# Editing a minibinder against molybdopterin synthase

Our target is the catalytic subunit of bacterial molybdopterin synthase, an enzyme of molybdenum cofactor biosynthesis. The site combines an acidic helix with neighbouring strands and loops that present two tryptophans.

Here is the target: MFSAIVRERIDPAHVLTLIGADQDGASLLFLGVVRDHNDGRSVGGMRYDTYEEMAAEVLSEIVDEAARSAGTDRIATIHRTGELEVGEVSVAIAVSSPHRAQAYDASRYIIEEIKKRLPVWKKERYSDGAEEWVEGRTPRAPDVAHQAPGAPDVAPKADGS

And here is our starting binder, two helices in 64 residues: MERRRLRRKNRRRFRKAKEFVKKMAKESKKSRNLSKKDLKTVENQLKSLDRLEKKTDKKIKKLF

Computed backbone of the complex, before any changes:
């Protein structure tokens, strides 16, 4: 298990190298990414402020909880702090497990608990120069129930109905 | 490292963390972001820090 609060850019490929075992048949990566808008306003960037030492301890507890409940300890979670630009990764959660359900359960638990109790605070910098503290927004885990939108690639295009 | 020193350091660390959370809540109130949900988030963060402080203090007591 790995967890960290970092100031450096998060490299998703590197995070994936922190998980995996020969018995694992599934790997999952969740990325929270800085968007170019908030509440209808154009966003130029943001800053996460946190008390890093304590945020790291809270994050470690969250990862430990997820490992126990999902039954895998091949988990890596990295949350960034400091200044971020649009398109940069703010949080990465990587999980590998024997079967995909465990990976989804762990990833969902971690992101939801981060939103509830990780002491991080986001300050948005809007294009007009205004700055506001907002509740942190992290993208949700991928919805695998809708993962095959391309499976019927012939039928939907027939006659443009 | 002596137990009494570690316990004081632990109390100081968590006091600063709780002060940080309260400062952020106050600054967010100035921007009118505070709702019932925001107040619940502040409460959850403080409760998490209180739990961790107690857990860590218990571990420090057992080190010697």
């Amino acid at each position: 298990m790995f967890s960290a609060i970092v100031r450096e850019r998060i490299d998703p490929a590197h995070v994936l190298t922190l998980i995996g075992a020969d018995q694992d048949g599934a790997s999952l990566l969740f990325l929270g990414v800085v968007r170019d808008h908030n509440d209808g306003r154009s966003v130029g960037g943001m800053r996460y402020d946190t008390y890093e030492e304590m945020a790291a301890e809270v994050l470690s507890e969250i990862v430990d909880e997820a490992a126990r409940s999902a039954g895998t300890d091949r988990i890596a979670t990295i949350h960034r702090t400091g200044e971020l630009e649009v398109g940069e990764v703010s949080v990465a959660i990587a999980v590998s497990s024997p079967h995909r359900a465990q990976a989804y359960d762990a990833s969902r638990y971690i992101i939801e608990e981060i939103k509830k109790r990780l002491p991080v605070w986001k300050k948005e910098r809007y294009s007009d120069g205004a700055e506001e503290w907002v509740e942190g927004r992290t993208p949700r885990a991928p919805d695998v129930a809708h993962q095959a939108p391309g499976a019927p690639d012939v039928a939907p295009k027939a006659d443009g109905s | 490292m002596e137990r009494r020193r570690l316990r004081r350091k632990n109390r100081r660390r968590f006091r600063k963390a709780k002060e940080f959370v309260k400062k952020m809540a106050k600054e967010s109130k100035k921007s009118r972001n505070l709702s019932k949900k925001d107040l619940k988030t502040v409460e959850n963060q403080l409760k998490s820090l209180d739990r961790l402080e107690k857990k860590t203090d218990k571990k420090i007591k057992k080190l010697f």

Every structure and outcome we discuss comes from computation, not from an assay.

At the outset, binder Arg13 and Lys55 form salt bridges with the acidic helix, while binder Phe20, Met24, Ser28, Val42 and Gln45 gather around target Trp121. Each candidate edits the best binder so far, which we call the template, and is compared with it.

## Around Trp121 and the target helices

We begin with M24K, which is predicted to be neutral. The binder's methionine rests against target Trp121 and Trp133. Lysine keeps the first, loses the second and forms a salt bridge with target Asp49. Gain and loss may cancel, and the template stays.

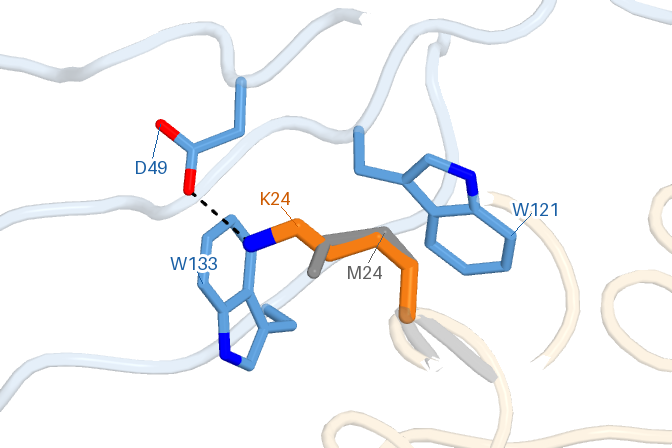
M24K beside target Asp49, Trp121 and Trp133, with the old side chain gray, the new one orange and target residues blue. These views use one predicted model apiece and draw its polar contacts as dashes; the text goes by what most predictions agree on, which may be fewer bonds.

Next come F14V, F20M and D38K together, and predicted affinity is lower. In the template, binder Phe14 touches target Met54, binder Phe20 lies against target Tyr51 and Trp121, and binder Asp38 sits near the like charge of target Glu135. The candidate cannot be placed reliably, but losing two aromatic rings plausibly outweighs any relief of repulsion.

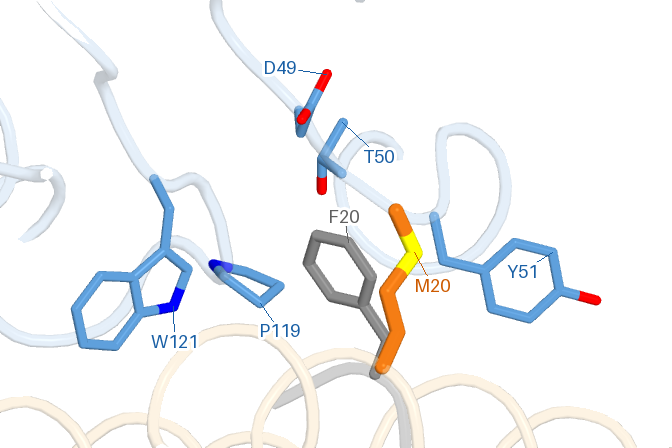
F20M among target Asp49, Tyr51 and Trp121.

With A25M and S48Y, we expect a weaker binder. The original Ala25 grazes target Trp121, and binder Ser48 lies against target Arg117. Larger side chains may crowd these spots, though we have no trustworthy arrangement to check.

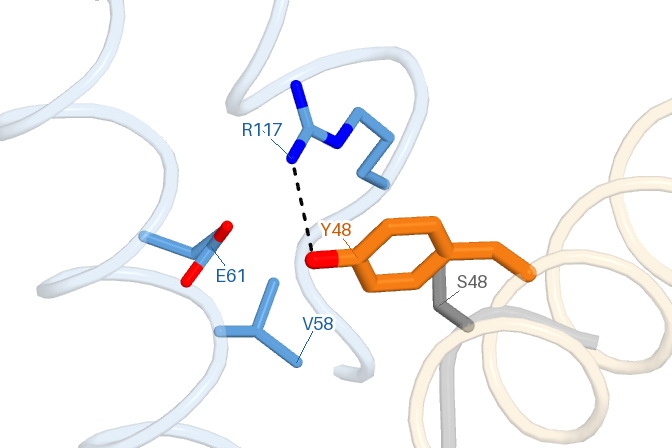
S48Y near target Val58, Glu61 and Arg117.

## The backbone at Trp133

Now take S31D with R32H. This candidate is predicted to bind better. Binder Ser31 only brushes the target, and Arg32 has no lasting contact. Their replacements both hydrogen bond to the backbone of target Trp133, and the aspartate also leans on target Glu132. Securing this strand probably helps, although we cannot divide the credit. Both edits enter the template.

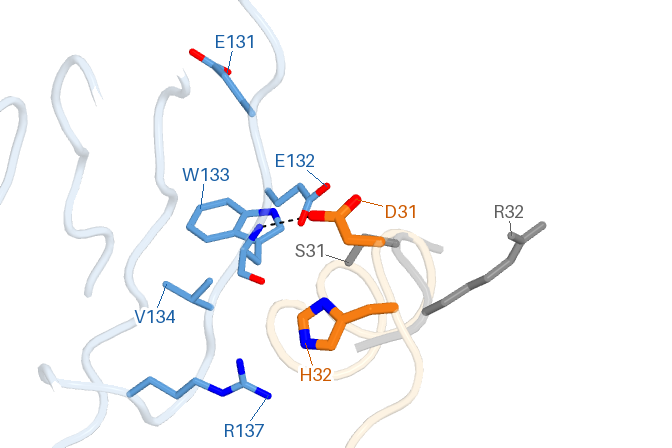
S31D and R32H beside target Glu132, Trp133 and Val134.

## The aromatic centre and its flanks

Pairing F20V with V21I makes predicted affinity far lower. Binder Phe20 spans target Asp49, Thr50, Tyr51 and Trp121, whereas binder Val21 hardly reaches the surface. The new contacts are uncertain, but a valine at position 20 seems too short to replace the ring.

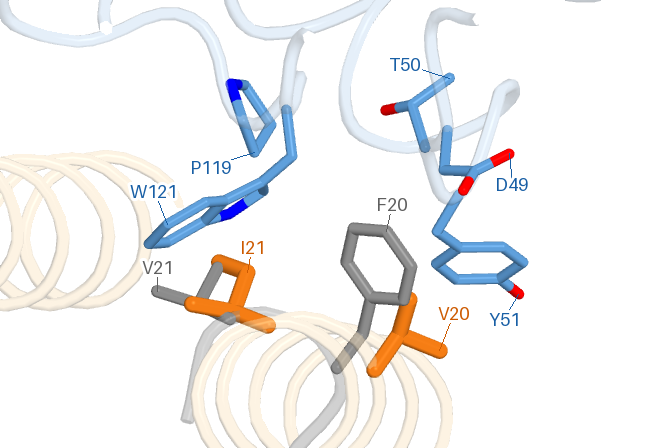
F20V and V21I near target Tyr51, Pro119 and Trp121.

A25E, on its own, is predicted to be deleterious. In this template, binder Ala25 sits against target Trp121, which glutamate scarcely touches. Binder Ser28 also loses that tryptophan, binder Asp31 stops packing against target Glu132, and binder Lys37 nears the like charge of target Arg137. The longer, charged side chain seems to disturb the surrounding fit.

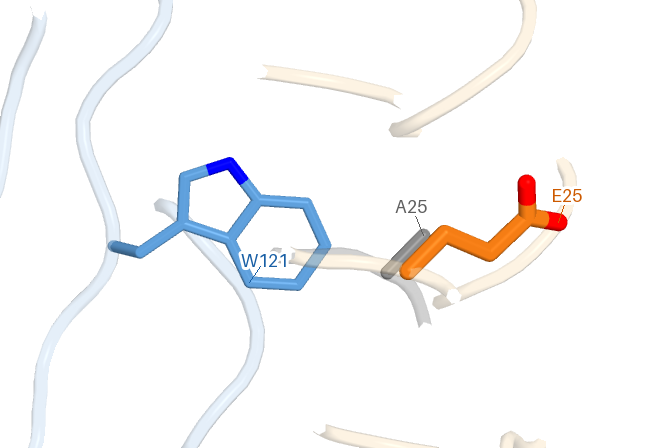
A25E beside target Trp121.

What about V21M, D38H and L52Y? Together they are predicted to bind far worse. Binder Val21 is at the margin of contact, binder Asp38 touches target Glu135, and binder Leu52 nestles against target Glu57, Val58 and Glu61. Added bulk might spoil the packing, but without a dependable complex we cannot single out an edit.

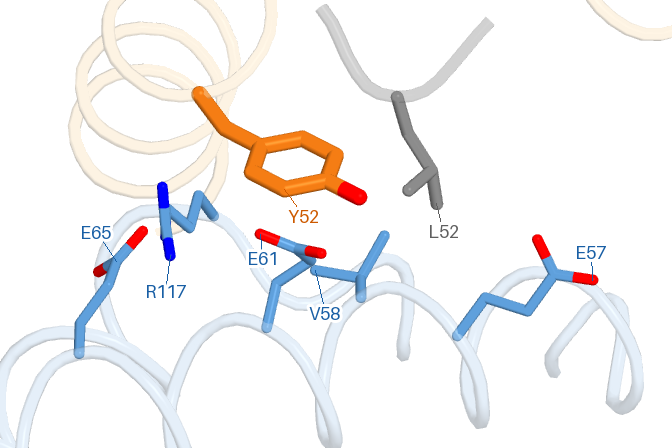
L52Y, overlaid on the template's pose, near target Glu57, Val58 and Glu61.

F20W alone is predicted to be tolerated, with little change either way. Tryptophan retains the phenylalanine's partners and also reaches target Pro119. There appears to be room for a larger ring, but the template keeps Phe20.

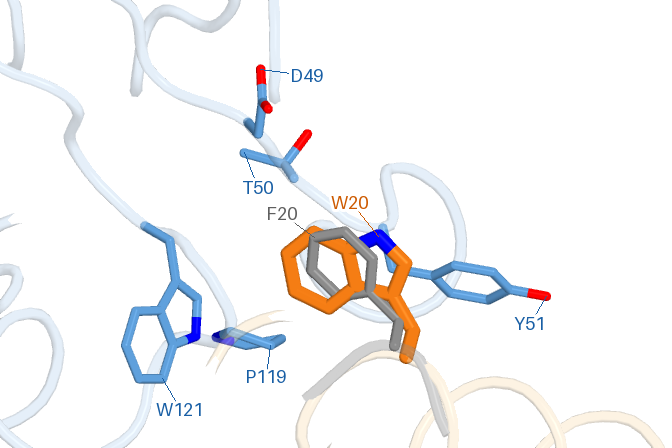
F20W among target Tyr51, Pro119 and Trp121.

Combine R13V with H32N, and we expect a far weaker binder. The template's Arg13 forms salt bridges with target Glu53 and Glu57 and touches target Met54, while its His32 bonds to the backbone of target Trp133. No reliable placement emerges. Valine cannot form salt bridges, a likely cost, though the loop edit may contribute.

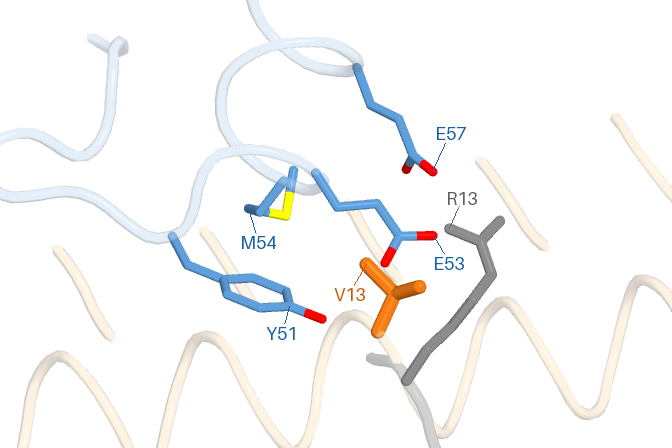
R13V facing target Glu53, Met54 and Glu57.

The candidate carrying M24F, D38K and K55R is predicted to bind worse. Binder Phe24 keeps both target tryptophans, and binder Arg55 keeps the salt bridge to target Glu61 but not the packing. Binder Lys38 leaves target Glu135 for a hydrogen bond to the backbone of target Trp133. Other hydrogen bonds appear, yet binder Ala25 and Ser28 lose their packing against target Trp121, as does binder Asp31 against target Glu132. Perhaps the polar gains cannot repay those losses.

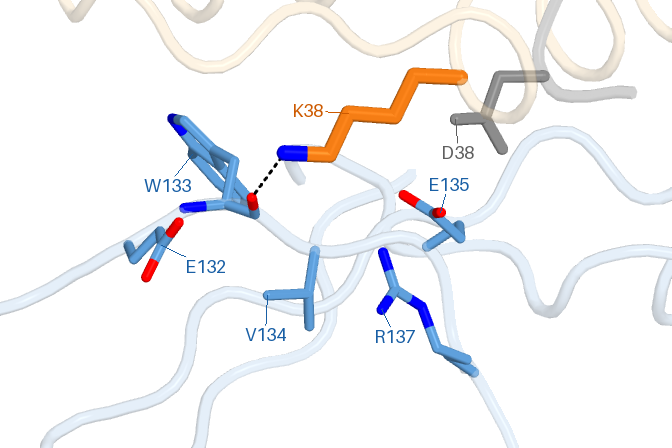
D38K near target Trp133, Glu135 and Arg137.

## The Tyr51 patch and the periphery

Now consider F20W with L34G and T56Y, a combination predicted to be advantageous. Binder Trp20 again reaches target Pro119. Binder Tyr56 touches and hydrogen bonds to target Glu57, where threonine has no steady partner. Position 34 stays out of contact, but nearby binder His32 and Ser35 engage target Glu135 as binder Asp38 leaves that like charge. Binder Glu27 gains target Trp133, while binder Ala25 loosens from target Trp121.

Glycine may let the loop settle differently. Since F20W alone is neutral, the gain probably involves one or both of its companions. We carry all three forward.

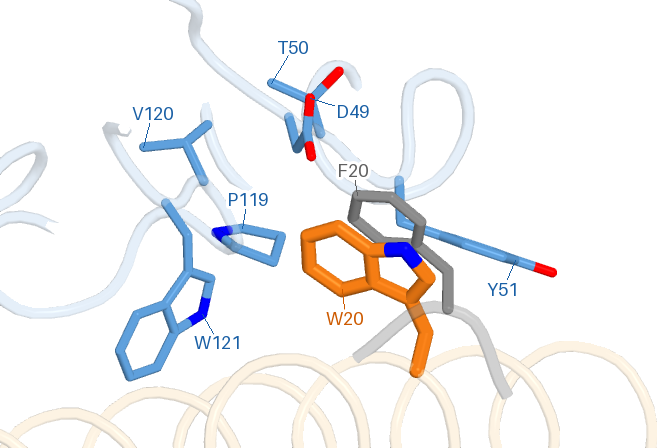
F20W with target Asp49, Tyr51, Pro119 and Trp121.

At the binder's amino terminus, M1S gives higher predicted affinity. Neither methionine nor serine makes a steady contact with the target, so the contacts do not explain this result. The edit joins the template.

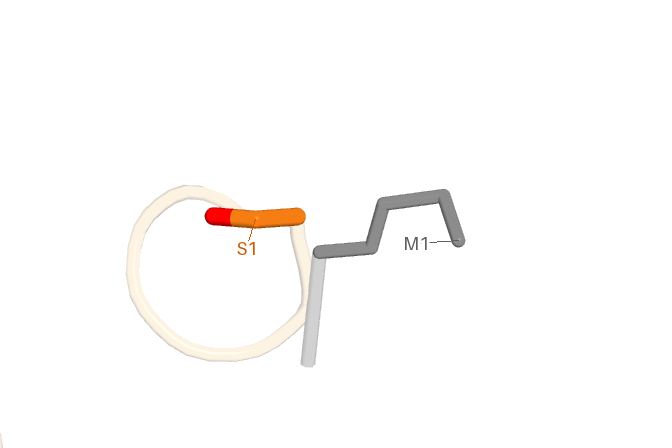
M1S, with no target residue close enough to draw.

## The tryptophan pair and Arg117

A25E with S28A is predicted to be severely damaging. Locally, little changes: binder position 25 still skims target Trp121, and position 28 still meets both target tryptophans. Farther along, however, binder His32 and Ser35 lose their hold on target Glu135. The edits may shift the loop, and the earlier A25E result makes the glutamate a suspect.

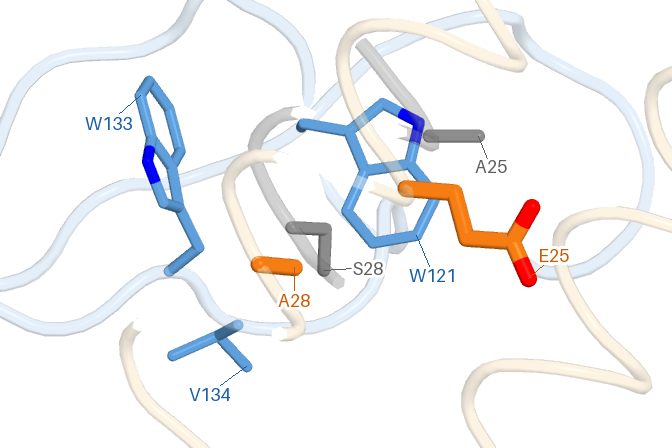
A25E and S28A near target Trp121, Trp133 and Val134.

For V21D plus S48L, predicted affinity is far lower. Binder Val21 lightly touches target Pro119, and binder Ser48 now hydrogen bonds to target Arg117. The candidate's geometry is unresolved, but leucine's side chain cannot make that bond, and aspartate may put a charge in nonpolar surroundings.

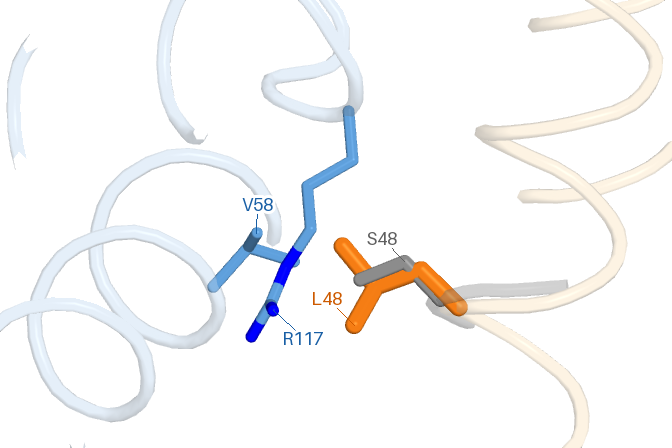
S48L, overlaid on the template's pose, beside target Val58 and Arg117.

Put M24K together with S28A, and the candidate is expected to be a weaker binder. Both positions keep their partners, and lysine adds a salt bridge to target Asp49. Elsewhere, binder Lys37 gains target Arg137, but binder Asp38 loses target Trp121 and binder Thr41 loses target Gly136. The earlier neutrality of M24K points toward S28A, although the template has changed since then.

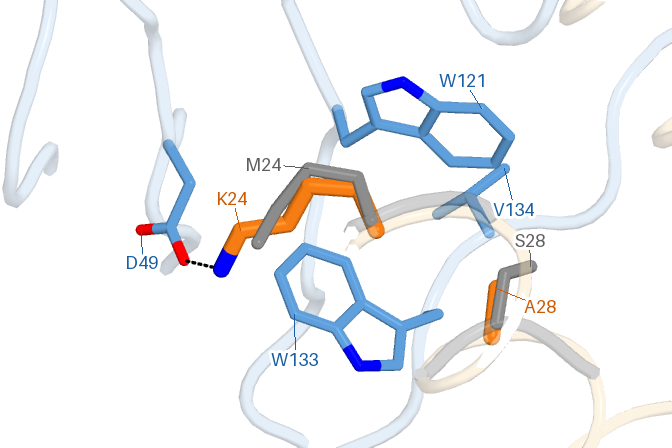
M24K and S28A beside target Asp49, Trp121 and Trp133.

## The acidic helix

R13F, K16Y and N44Q together are predicted to bind far worse. In the template, Arg13 pairs with target Glu53 and Glu57, Lys16 grazes target Tyr51, and Asn44 touches target Lys116. We cannot confidently model the new contacts. As with R13V, lost salt bridges are a plausible cause, but neither candidate isolates position 13.

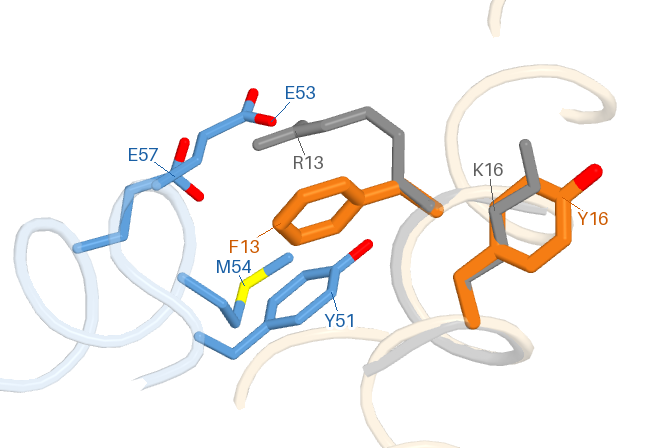
R13F and K16Y, overlaid on the template's pose, near target Tyr51, Glu53 and Glu57.

## The interface as a whole

Our best design carries M1S, F20W, S31D, R32H, L34G and T56Y. It is predicted to bind far better than the starting binder, and its interface is modelled with confidence.

Its sequence is: SERRRLRRKNRRRFRKAKEWVKKMAKESKKDHNGSKKDLKTVENQLKSLDRLEKKYDKKIKKLF

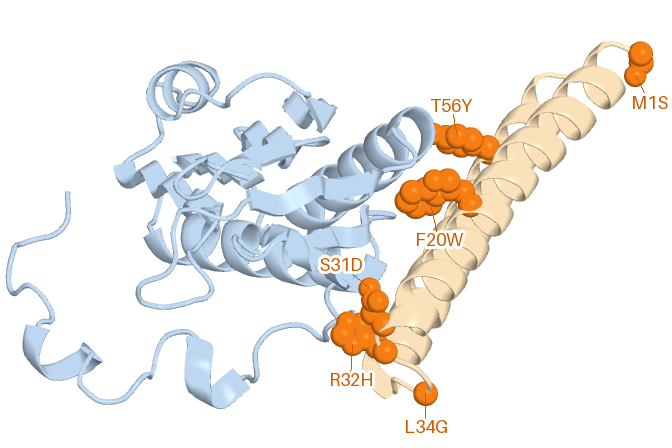
The final complex, with the target pale blue, the binder pale orange and side chains that differ from the start as orange spheres.

So what does this target want? At the centre, the predictions favor an aromatic ring at binder position 20, either phenylalanine or tryptophan, against target Tyr51 and Trp121. Binder Met24, Val42 and the hydrogen-bonding Gln45 help enclose that target tryptophan, with small Ala25 and Ser28 alongside.

On one flank, they favor hydrogen-bonding side chains: binder Asp31 and His32 for the backbone of target Trp133, and binder Ser35 for target Glu135. On the other, they favor positive charge at binder positions 13 and 55 facing the acidic helix, supported by binder Leu52 and Tyr56, with a small polar residue at 48 beside target Arg117.

The predictions argue against glutamate at binder position 25. More tentatively, because those edits come in groups, they also discourage removing the ring at 20 or the charge at 13, replacing Val21, and enlarging positions 48 or 52. Throughout, new polar contacts look most useful when the packing around the target's tryptophans largely survives.